# Reading the binding surface of a DUF885 protein

How can a small helical protein cover greasy side chains without stranding the charged and polar groups beside them? That is the problem posed by this mostly helical site on a DUF885 domain-containing protein from Labrys, where leucine, phenylalanine and methionine mingle with acids, amides and lysines. Every structure and binding effect here is computed; none is measured.

Target: MHAHTVRHFARRLCLASSLALSACFLSGSAGASDDQVKLTAPMVEKFIAARGELAVLAADLTKKYGDRSDTPGDDPVASLPAFQDIAEAKTRTDAILTKYDFKDLDTLDIVTNSVMLAYQADVPDNSGGNAAENAQNDPEAEKAKARAEIEADQSLTPEKRKEALQQLDEQFASLQALTPLPGNAEVVKPFLDRLKPIAEAN

Starting binder, 83 residues: MTRKEIVERAIEKFEEILKNENPNFRRLVKAFLKFLLLNIKFAVWFLKRLIKYIAKIVPEKEEEFEEALEEFSELLREARKRR

Each design makes one swap in the parent, the best binder so far, which is initially the starting sequence.

## 1. F42T

Binder loop residue F42 rests on target M116 and A199. Were the binder to carry F42T, how would it fare against the parent?

Likely on par. Threonine reaches the same partners, though binder I40 loses touch with target Q120. A large ring seems unnecessary here.

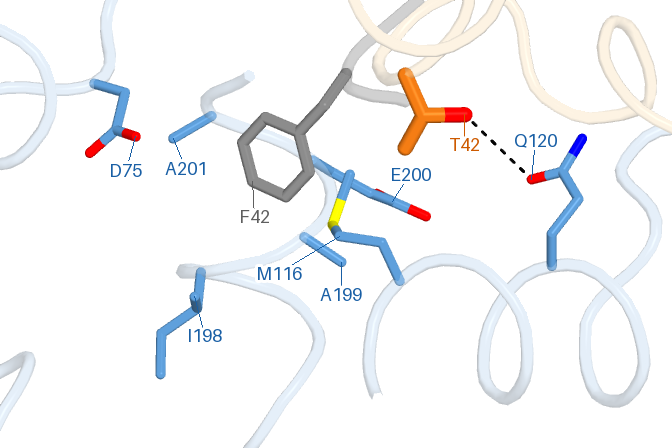
F42T near target M116 and A199, with the old side chain gray, the new one orange and target residues blue. Throughout, dashed lines are the polar contacts of just the one model drawn; the discussion ignores those that don't recur across predictions.

## 2. R27Q

In binder helix 2, R27 lies against target E142 and A146 and forms salt bridges with E142 and E149. What verdict would you give R27Q?

Strongly unfavourable; predicted binding drops sharply, and no reliable pose emerges. Glutamine is shorter and neutral, so it probably cannot replace arginine between these acids.

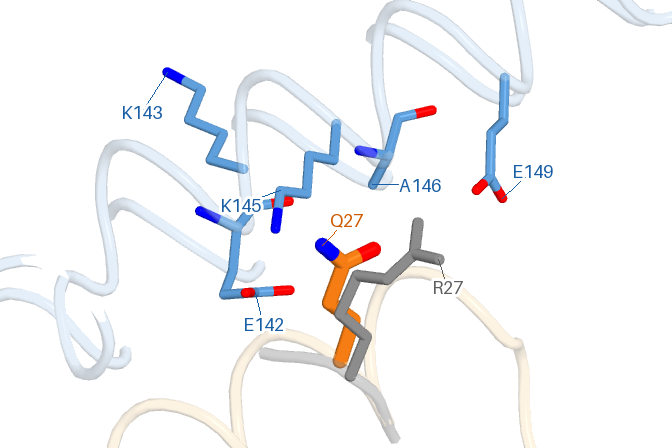
R27Q overlaid on the parent's pose, near target E142, A146 and E149.

## 3. F25N

F25, also in binder helix 2, leans on target Q171. Which direction does predicted binding move with F25N?

Steeply downward, with the binder's placement left uncertain. A small polar amide probably cannot supply the broad face that phenylalanine lays against the glutamine.

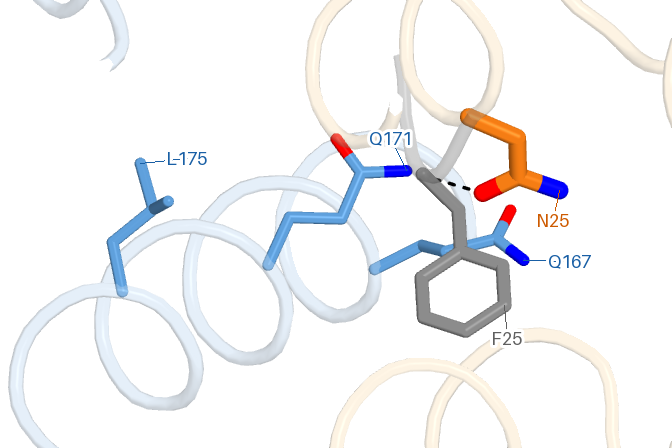
F25N near target Q167, Q171 and L175.

## 4. I57G

I57 meets target Q171 from binder helix 3. Could I57G give the binder a tighter hold?

No, the predicted hold is far looser, and no convincing arrangement appears. Glycine removes the side chain and tends to destabilise helices; either effect could be responsible.

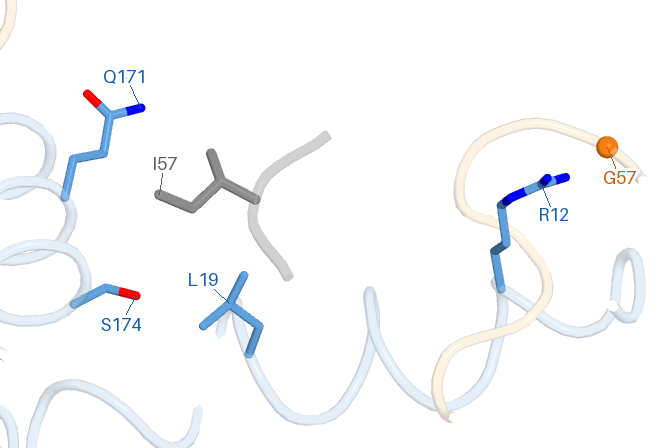
I57G overlaid on the parent's pose, near target Q171 and S174.

## 5. L28M

L28, in binder helix 2, nestles among target K143, L168, Q171 and F172. How would a binder carrying L28M compare with the parent?

Likely far worse, with no dependable docking. Methionine is also hydrophobic, but it is unbranched and more flexible, suggesting that this pocket selects for shape as well as greasiness.

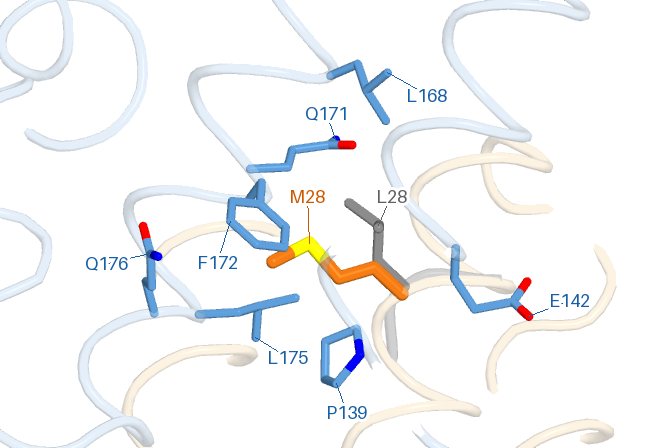
L28M overlaid on the parent's pose, near target L168, Q171 and F172.

## 6. R80Y

R80, in binder helix 4, forms a salt bridge with target D74. What is your verdict on R80Y?

Neutral; predicted binding is about flat. Tyrosine finds no lasting partner on the target, so the bridge appears expendable, as exposed ion pairs often are.

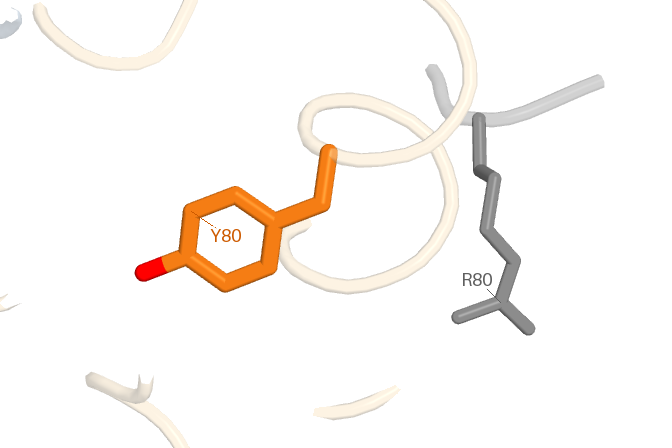
R80Y with the old binder overlaid on the new pose and no target residue close enough to draw.

## 7. R83L

R83 ends the binder chain and has no persistent target contact in this parent. Which way does R83L move predicted binding?

Far downward, leaving no trustworthy pose. Leucine puts a greasy group at a previously charged terminus, but the contacts do not explain so large a loss.

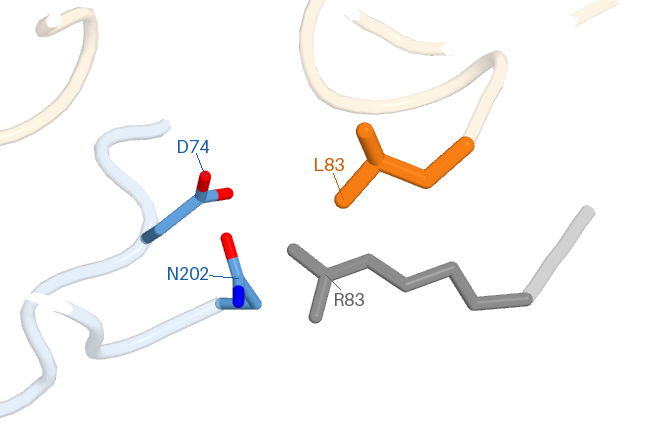
R83L overlaid on the parent's pose, near target D74 and N202.

## 8. F25W

Binder F25 lays its helix 2 ring against target Q171. Could F25W tighten the hold?

No, a much looser hold is predicted, and the pose is unresolved. With asparagine also faring badly, the position seems to need phenylalanine's particular size and shape; tryptophan may be too bulky.

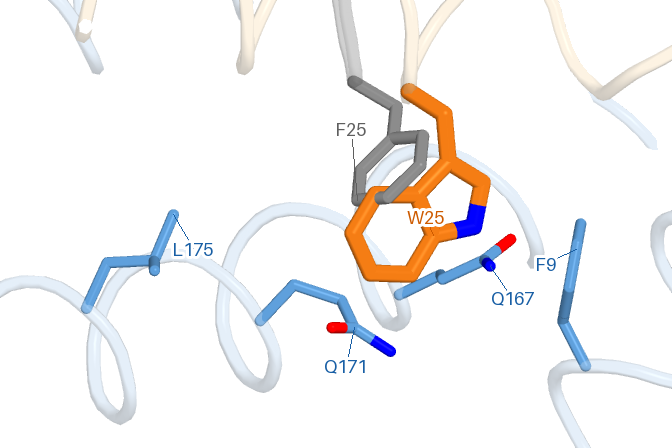
F25W near target Q167, Q171 and L175.

## 9. R80Q

The parent's R80 pairs with target D74 from helix 4. Were it swapped to give R80Q, how would the binder fare?

Likely level with the parent. Glutamine, like tyrosine, makes no regular target contact, reinforcing the inference that this salt bridge contributes little.

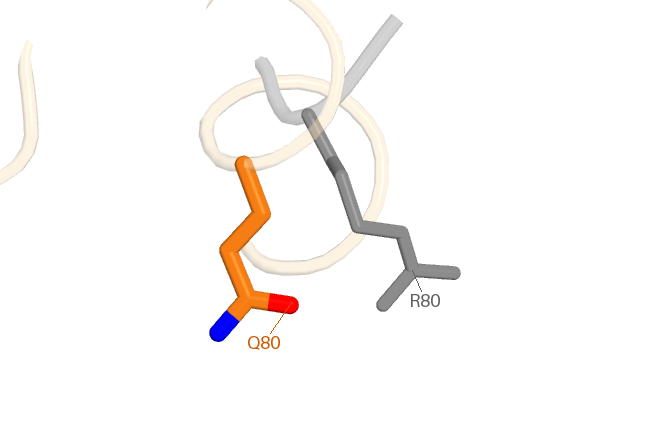
R80Q with the old binder overlaid on the new pose and no target residue close enough to draw.

## 10. Y53F

Y53, in binder helix 3, hydrogen-bonds to target D35 and rests on A177. How would you judge Y53F?

Very unfavourable; predicted binding plunges, and the complex has no well-defined pose. Phenylalanine lacks only the hydroxyl, which points to the bond with D35 as the important loss.

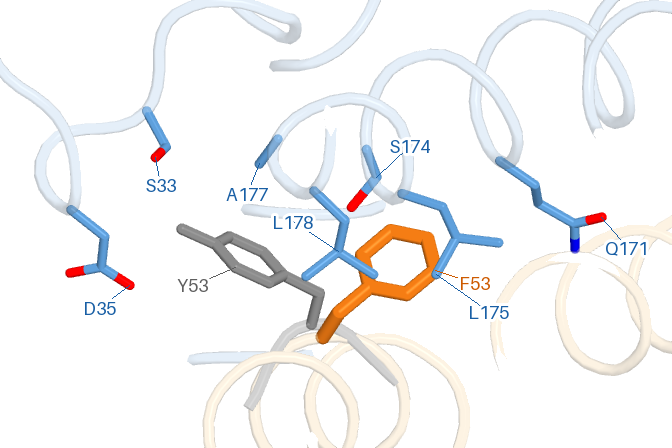
Y53F overlaid on the parent's pose, near target D35, A177 and L178.

## 11. F35R

F35, in binder helix 2, sits against target P139. Where does predicted binding go with F35R?

Upward. Arginine keeps the P139 contact and adds a backbone hydrogen bond with target Q120. Binder K41 gains contact with target D74 and hydrogen bonds to the backbone of P197 and I198, while binder I40 leaves Q120. Arginine's long stem and polar tip may suit this mixed surface, though the gain could also come through K41. This design becomes the parent.

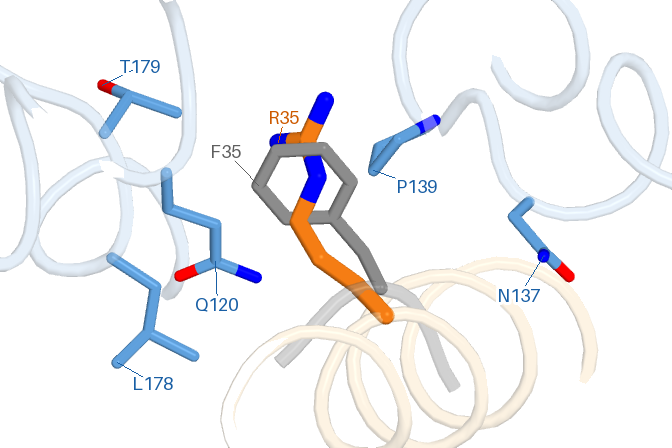
F35R near target Q120, N137 and P139.

## 12. R3H

In the new parent, R3 in helix 1 forms a salt bridge with target D74. Could R3H strengthen the hold?

No, the predicted hold stays similar. Histidine keeps no stable target contact, and the pose shifts: binder K41 loses its recent gains while binder W45 meets target L117. These changes may offset one another, or simply matter little. The parent stays.

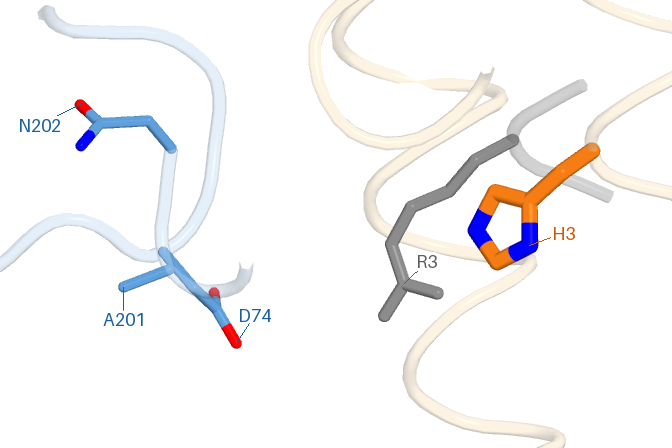
R3H near target D74, A201 and N202.

## 13. V29Y

V29, in binder helix 2, only grazes target L175. With V29Y, how would the binder fare against the parent?

Likely worse. Tyrosine still just brushes L175. Binder F42 and R77 gain target Y119 and P72 respectively, but binder N24 loses target A146, and binder K41 loses target D74 and its bond to P197. The extra bulk may disturb neighbouring packing without adding a useful contact of its own.

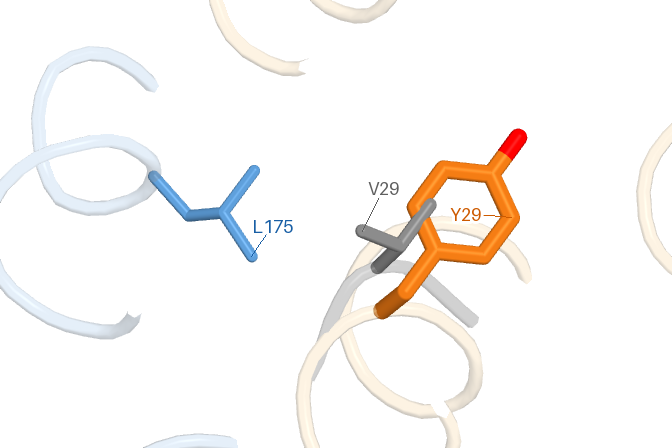
V29Y beside target L175.

## 14. R83Q

In the current parent, the terminal R83 forms a salt bridge with target D74. What verdict does R83Q earn?

Favourable; predicted binding goes up, although glutamine has no sustained target contact. The contacts do not account for the gain. A polar terminus may be preferable to leucine, but that swap has a different parent, which limits the comparison. R83Q is carried forward with F35R.

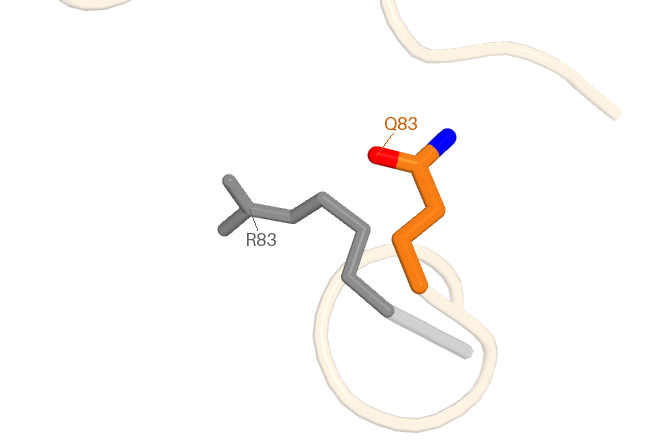
R83Q with the old binder overlaid on the new pose and no target residue close enough to draw.

## 15. N24Y

N24, in binder helix 2, touches target A146. In which direction does N24Y take predicted binding?

Upward. Tyrosine spans target A146, E149 and I150, and binder N39 gains a hydrogen bond to the backbone of target Q120. The ring probably covers nonpolar surface that asparagine cannot reach. N24Y joins the parent.

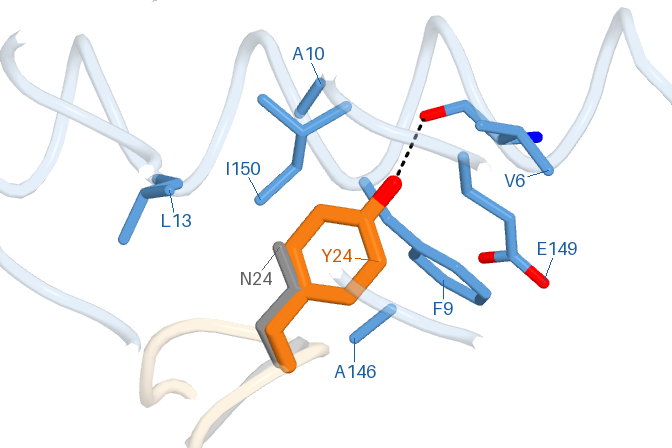
N24Y with the old binder overlaid on the new pose, near target A146, E149 and I150.

## 16. K56I

K56, in binder helix 3, has no consistent target partner. Could K56I make for a firmer hold?

No, the predicted hold is much the same. Isoleucine skims target L15 and S174, and the pose shifts. Binder N22, F32 and L36 gain contacts with target Q167, T179 and L178 respectively, while binder K4 and L37 lose target G128 and binder L38 loses N134. The trade appears roughly even, and the parent stays.

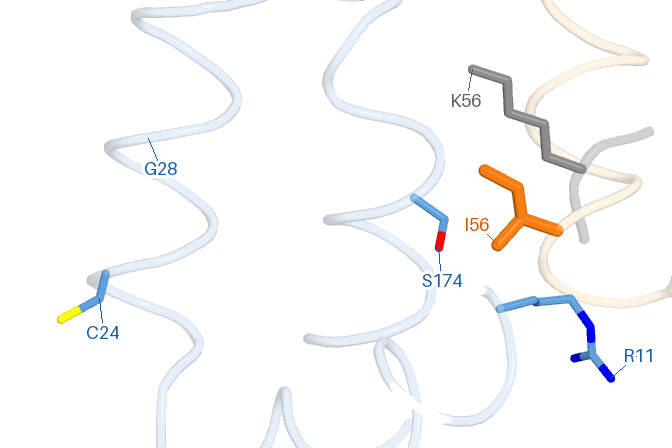
K56I near target R11 and S174.

## 17. Y53H

Binder Y53, in helix 3, now hydrogen-bonds to target D35 and lies against D35, A177 and L178. Were the binder to carry Y53H, how would it compare?

Likely on par, so the parent stays. Histidine gives up L178 but keeps the other contacts, including the hydrogen bond. Set beside Y53F, made in an earlier parent, this suggests that a donor for D35 matters more than ring size.

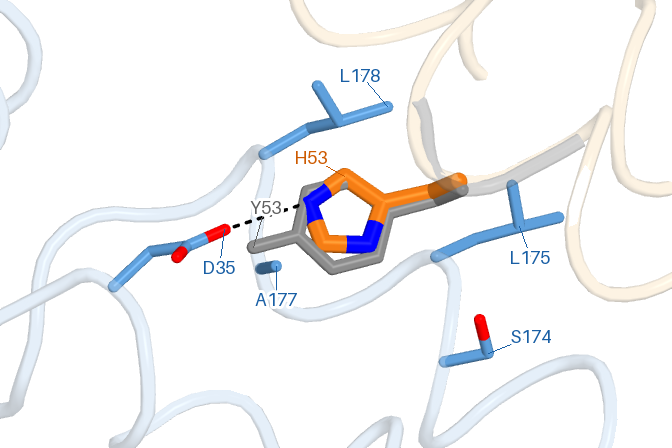
Y53H near target D35, A177 and L178.

## What this target wants

The best design carries N24Y, F35R and R83Q. It is predicted to bind far better than the start, with a confidently modelled interface.

Final binder: MTRKEIVERAIEKFEEILKNENPYFRRLVKAFLKRLLLNIKFAVWFLKRLIKYIAKIVPEKEEEFEEALEEFSELLREARKRQ

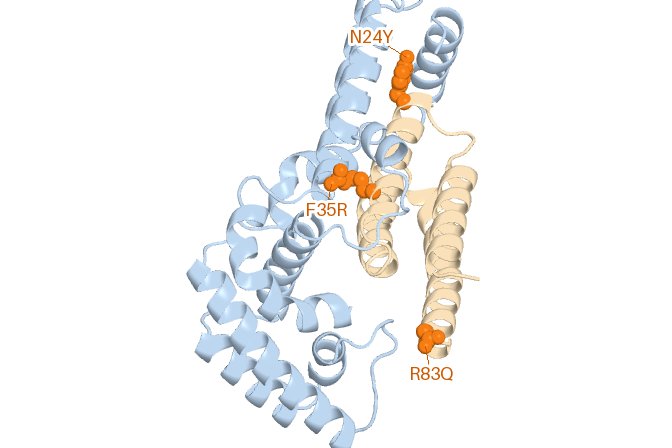
The final complex, with the target pale blue, the binder pale orange and side chains that differ from the start as orange spheres.

The predictions favour an interface carried by binder helices 2 and 3. Helix 2 does best with arginine at 27 for target E142 and E149, leucine at 28 against L168 and F172, and phenylalanine at 25 on Q171. Tyrosine at 24 extends coverage to target I150, and arginine outperforms phenylalanine at 35 beside P139. In helix 3, the predictions favour keeping isoleucine at 57 against target Q171 and a hydrogen-bonding ring, tyrosine or histidine, at 53 for target D35. Binder F32 and W45 also make broad contacts, but remain untested.

Binder positions 3, 42, 56 and 80 tolerate the swaps tried, and salt bridges to target D74 appear dispensable. Glutamine is preferred at binder position 83, for unclear reasons. The predictions argue against neutralising 27, reshaping 25 or 28, removing the donor at 53, and placing tyrosine at 29, glycine at 57 or leucine at the terminus.